Engineer: The target is a COQ10 START domain-containing protein from Micromonosporaceae: MRTIQVAARTTLSADAAFDRIKRLEDEWTLPFRGGSIHWRQRSEQAPTERRVSFTQTTGDFRSLSGAWRAMPTSEGCEVLVDLTYDVGVPIYDRILDPLIERVLARAVRTTVAGF

The starting binder is a nanobody: QVQLVESGGGLVQAGDSLRLSCAASGRISDDFVFGWFRQAPGKERERVASIHWGSGSTDYADSVKGRFTISRDNAKRTLYLQMNTLKPEDTAVYYCAAAHFGPFKYWGQGTQVTVSS

Where does it sit?

Analyst: Its CDR3 lies along the target's E27–P31 strand, beside the helix carrying R106 and T110. CDR2 and the framework face the target's G34 loop and S36–R40 strand. Numbering is sequential along each chain, not by an antibody scheme. Every structure and outcome here is predicted, not measured.

Engineer: For the first trial, would you expect the binder changes S55→G/F101→T/G102→V to destabilise the complex?

Analyst: Yes, it is likely destabilised severely, with no reliable pose. In CDR2, S55 hydrogen-bonds to target G34. In CDR3, F101 covers target P31, V103, R106 and A107, while G102 pairs backbones with target T29. Shrinking the ring or crowding that pairing could each be costly.

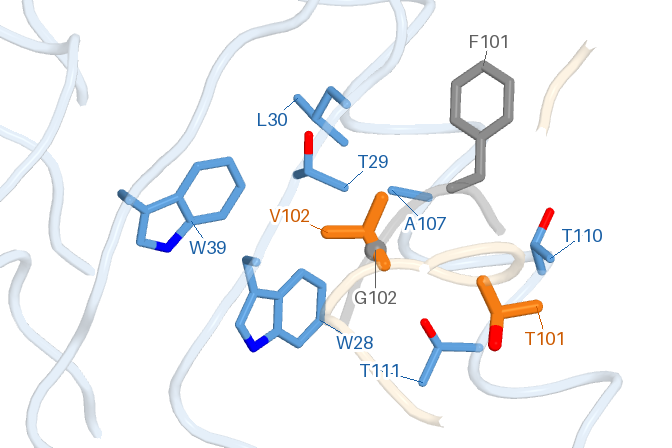
F101→T/G102→V overlaid on the earlier pose near target T29 and A107, with old side chains gray, new ones orange and target residues blue. Dashes in these pictures mark polar contacts in a single prediction; the description keeps to bonds found in a majority of the models.

Engineer: What is your best estimate of how H52→N/H100→L/F104→L affects binding?

Analyst: It weakens greatly, by this estimate, and placement becomes uncertain. Both histidines only graze the target, whereas CDR3's F104 pairs backbones with target E27 and rests against E27, W28 and T29. Leucine may fit there poorly, though the changes aren't separated.

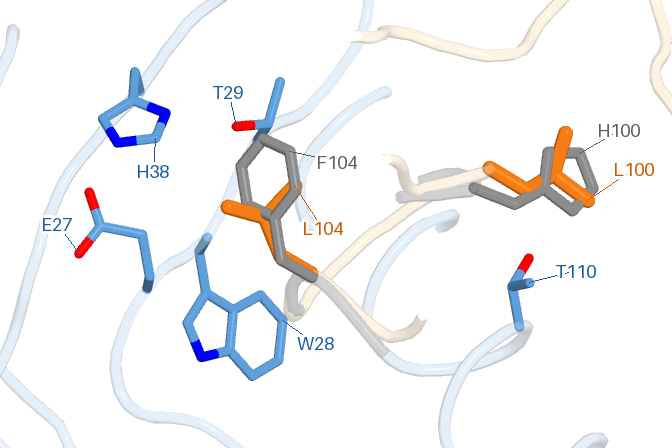
F104→L/H100→L near target E27, W28 and T110.

Engineer: Does A99→P/G102→R/F104→Q retain less affinity than the current lead?

Analyst: Yes, far less is predicted, without a dependable pose. A99 hardly reaches target T29, but proline could distort CDR3 just as both its strand-pairing residues become long and polar.

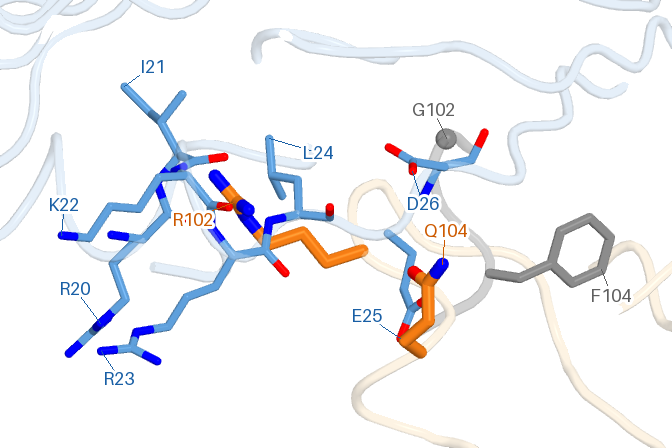
G102→R/F104→Q overlaid on the earlier pose near target L24 and E25.

Engineer: Would you expect S50→L/D59→K, in CDR2, to destabilise the complex?

Analyst: No, it is likely stabilised, and this becomes the current lead. L50 trades serine's hydrogen bond to target H38 for packing against it. D59 only brushed H38, while K59 hydrogen-bonds to target S36's backbone and forms a salt bridge with target D60. Reversing the charge plausibly suits that acidic neighbour.

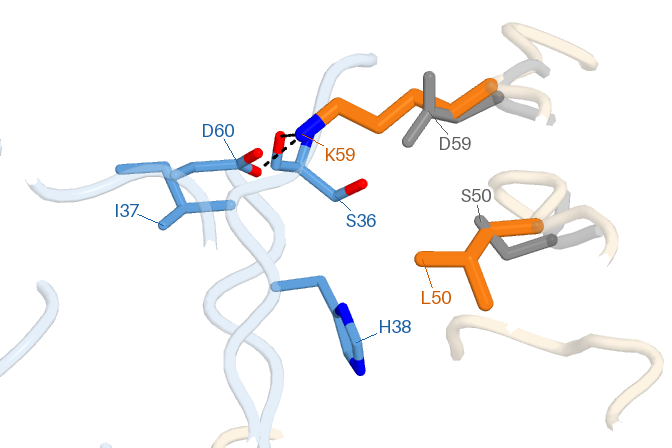
D59→K/S50→L near target S36, H38 and D60.

Engineer: Does H52→N/S55→W/F101→R strengthen, weaken or preserve binding?

Analyst: It strengthens it, by this estimate, and all three carry forward. Position 52 goes from packing on target G34 to hydrogen-bonding with G35's backbone. W55 gives up serine's bond to G34 but spreads over target P31, F32 and R33. R101 keeps target P31 and R106 and swaps A107 for T110. The CDR2 gains may offset having its positive charge beside R106.

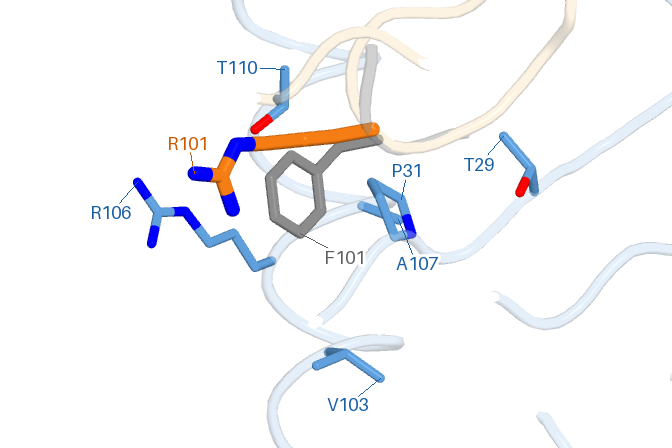
F101→R near target P31, R106 and T110.

Engineer: Does D31→Y/P103→G retain less affinity than the current lead?

Analyst: Yes, much less is predicted, and no convincing pose emerges. CDR1's D31 now only skims target P31, but CDR3's P103 sits against target W28. Glycine removes that ring and may slacken the loop.

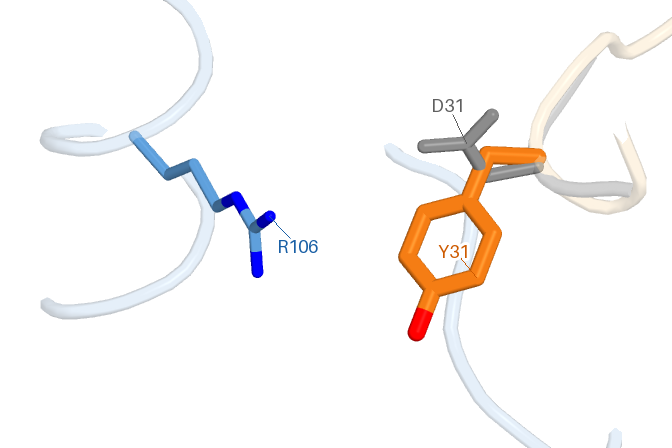
D31→Y overlaid on the earlier pose near target R106.

Engineer: Would you expect L50→Y/P103→G to destabilise the complex?

Analyst: Yes, probably severely, leaving the pose unresolved. Tyrosine may be too large where L50 meets target H38, but losing the proline is the feature shared with the previous trial.

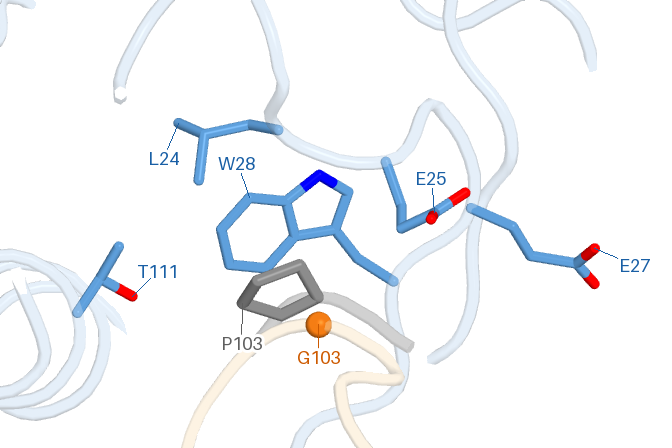
P103→G near target W28 and T111.

Engineer: What is your estimate for binding with N52→K/P103→G/F104→M?

Analyst: Much weaker, by this estimate, with no trustworthy placement. N52's short amide bonds to target G35, a geometry lysine may not reproduce. Two flexible residues also replace the rings lying against target W28.

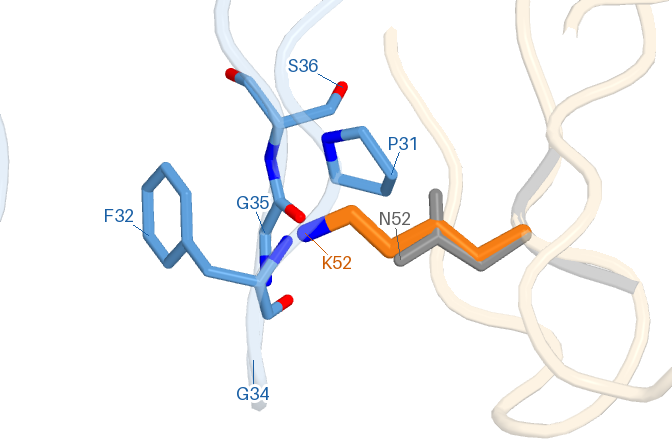
N52→K overlaid on the earlier pose near target G34 and G35.

Engineer: Does W55→Y/P103→S/F104→I retain less affinity than the current lead?

Analyst: Yes, it is predicted to retain less, though it still docks. Y55 touches target G34 instead of P31–R33. S103 keeps target W28, adds L24 and hydrogen-bonds to E25's backbone. I104 keeps its pairing and packing with target E27 but loses W28 and T29. Framework R45 switches its salt bridge from target E27 to E25, so the fit may have shifted.

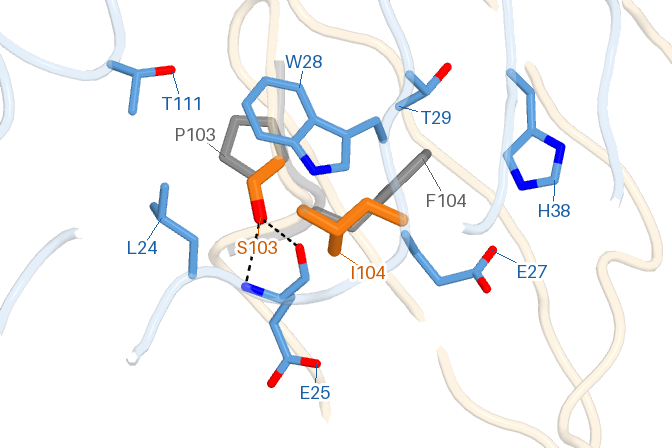
F104→I/P103→S near target E25, E27 and W28.

Engineer: Would you expect L50→V/G102→L/F104→V to destabilise the complex?

Analyst: Yes, it is likely far less stable, with no settled pose. The valines shorten side chains that reach target H38 and E27–T29, while leucine adds bulk where glycine lies close against T29.

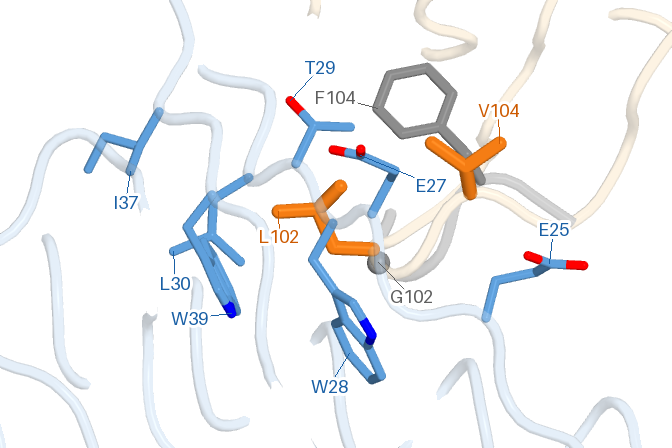
G102→L/F104→V overlaid on the earlier pose near target E27 and T29.

Engineer: Does W55→P/S57→Y/F104→Y strengthen, weaken or preserve binding?

Analyst: It weakens it, by this estimate. Y104 keeps phenylalanine's contacts, and CDR2's Y57 packs along target G34–S36, where serine made only glancing contact. However, P55 loses steady contact with the target and K59 loses its bond to target S36, suggesting that the cost lies in CDR2.

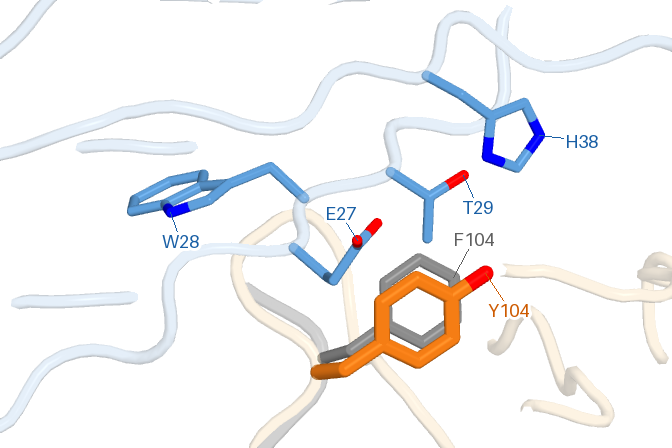
F104→Y near target E27, W28 and T29.

Engineer: Does W55→L/G102→I/F104→L retain less affinity than the current lead?

Analyst: Yes, far less is expected, and the pose is unreliable. Two aromatic contacts shrink, and branched isoleucine may obstruct the backbone pairing with target T29.

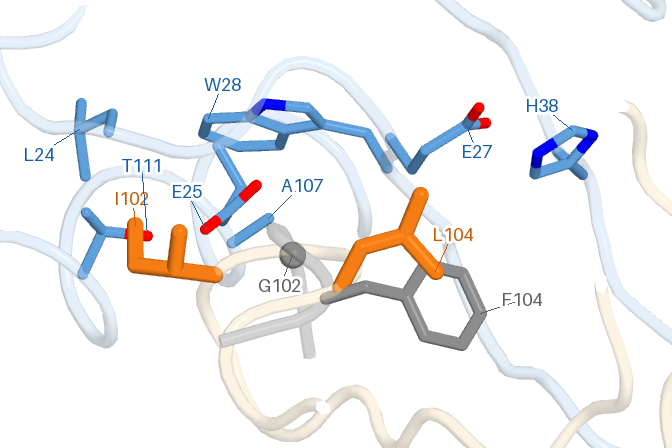
G102→I/F104→L overlaid on the earlier pose near target E27 and W28.

Engineer: Would you expect F34→L/F104→I/K105→D to destabilise the complex?

Analyst: No, it is likely stabilised, making this the current lead. Here, with P103 intact, I104 keeps the backbone pairing and all its packing on target E27–T29, so an aromatic ring seems unnecessary. CDR1's position 34 has no steady target contact either way, and CDR3's 105 still just grazes target E25. Binder V33 gains target L30 and S36, while W55 moves from target P31–R33 to G34. These contacts don't clearly explain the gain.

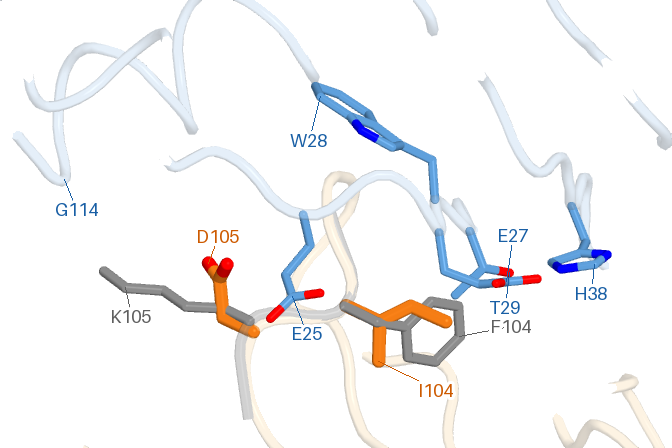
F104→I/K105→D near target E25, E27 and W28.

Engineer: What is your estimate for binding with D31→N/N52→F/S57→K?

Analyst: Greatly weakened, by this estimate, with no credible pose. D31 is peripheral, but N52 now hydrogen-bonds to the backbone of target G34 and G35, and S57 to G34. Phenylalanine's side chain cannot make those bonds, and lysine may be too long.

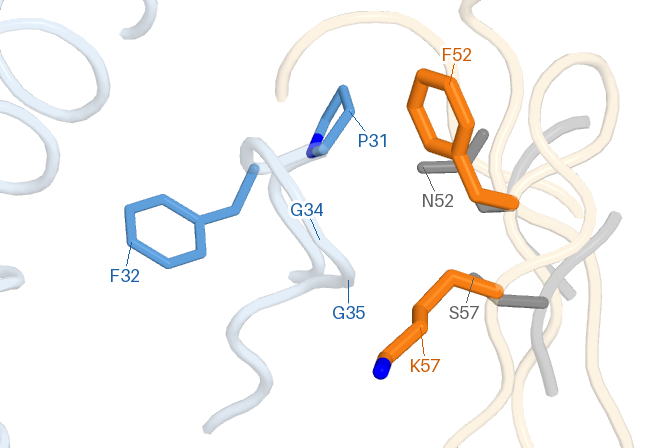
N52→F/S57→K near target G34 and G35.

Engineer: Does V33→T/G102→F/D105→Y retain less affinity than the current lead?

Analyst: Yes, much less is predicted, with its position undetermined. Threonine adds polarity where V33 nestles against target T29–P31 and S36. D105 has little contact to lose, but a ring at 102 probably crowds the target strand.

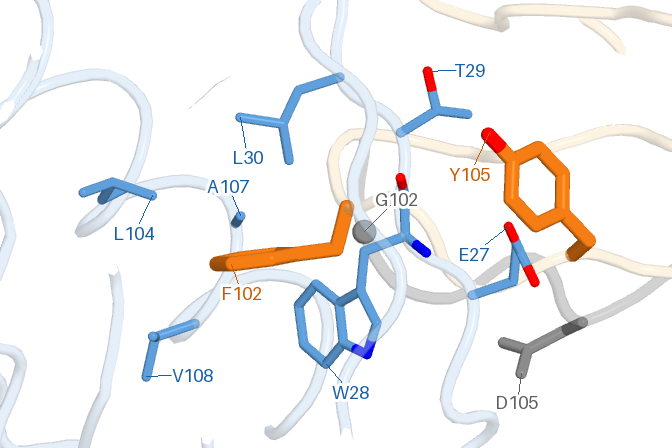
G102→F/D105→Y overlaid on the earlier pose near target W28 and T29.

Engineer: Would you expect G102→N/D105→N to destabilise the complex?

Analyst: Yes, it is likely heavily destabilised, again without a secure pose. The change at 105 is conservative and peripheral, which suggests that even a modest side chain at 102 disrupts pairing with target T29.

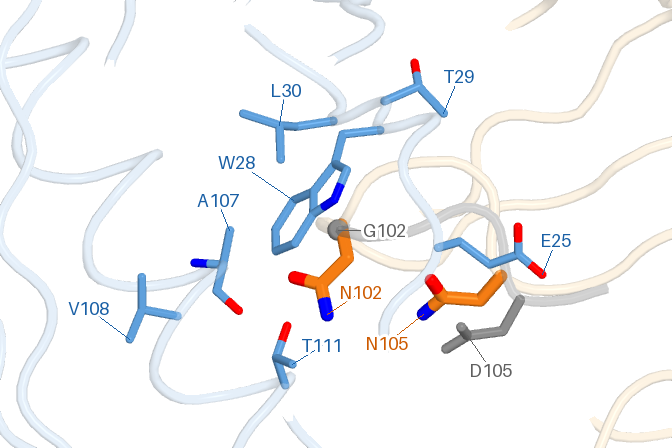
G102→N/D105→N overlaid on the earlier pose near target E25 and T29.

Engineer: Does V33→R/R101→Y strengthen, weaken or preserve binding?

Analyst: It weakens it sharply, by this estimate, although it still docks. R33 touches the same target residues as valine. Y101 loses arginine's hydrogen bond to target T110 but sheds the charge conflict with R106 and adds L30, P31, V103 and A107. Binder W55 leaves target G34. The contacts don't account for so large a drop, though burying a charge at 33 might.

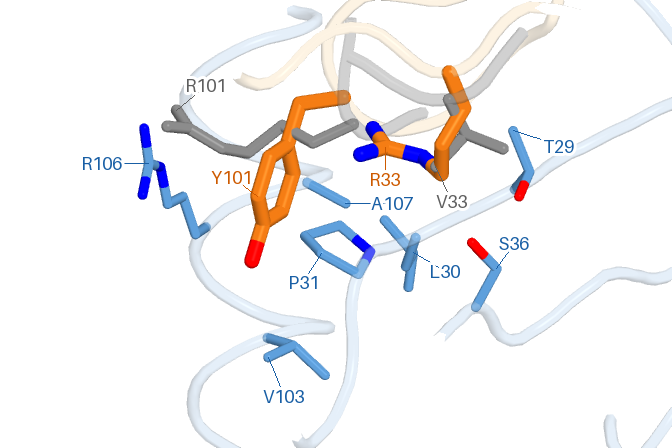
R101→Y/V33→R near target T29, P31 and R106.

Engineer: Does L50→S/H100→Q/G102→L retain less affinity than the current lead?

Analyst: Yes, far less is predicted, with no clear docking arrangement. Serine gives up leucine's packing on target H38, and H100 only brushes target T110. The starting design docks with S50, so leucine at 102 is the likelier cause.

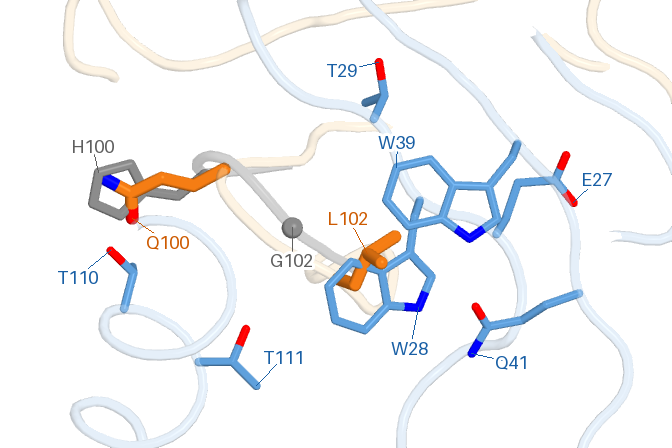
G102→L/H100→Q overlaid on the earlier pose near target T29 and T110.

Engineer: Which design is best overall?

Analyst: The one carrying F34→L/S50→L/H52→N/S55→W/D59→K/F101→R/F104→I/K105→D. It is predicted to bind far better than the start, with a confidently modelled interface: QVQLVESGGGLVQAGDSLRLSCAASGRISDDFVLGWFRQAPGKERERVALINWGWGSTKYADSVKGRFTISRDNAKRTLYLQMNTLKPEDTAVYYCAAAHRGPIDYWGQGTQVTVSS

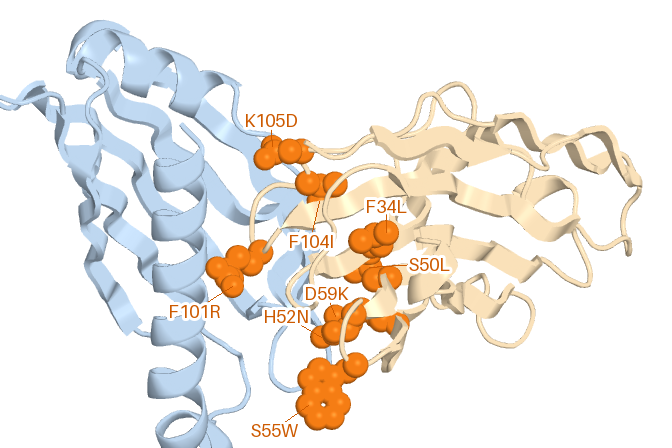
The final complex, with the target pale blue, the binder pale orange and changed side chains as orange spheres.

Engineer: What does this target want from a binder?

Analyst: The predictions favor a CDR3 that pairs backbones with target T29 and E27: glycine at 102, proline at 103 against target W28, and a hydrophobic residue such as isoleucine or phenylalanine at 104. Around it, they favor compact, nonpolar V33, R101 reaching target T110, and L50 against target H38. Small polar N52 and S57 bond to the target's glycine loop, with W55 packed alongside, while K59 and framework E44 and R45 meet target D60, R40 and E27 respectively.

They disfavor any side chain tried at 102, glycine at 103, long or bulky replacements for N52, and probably a charge at 33. Every trial combines changes, so each preference remains an inference.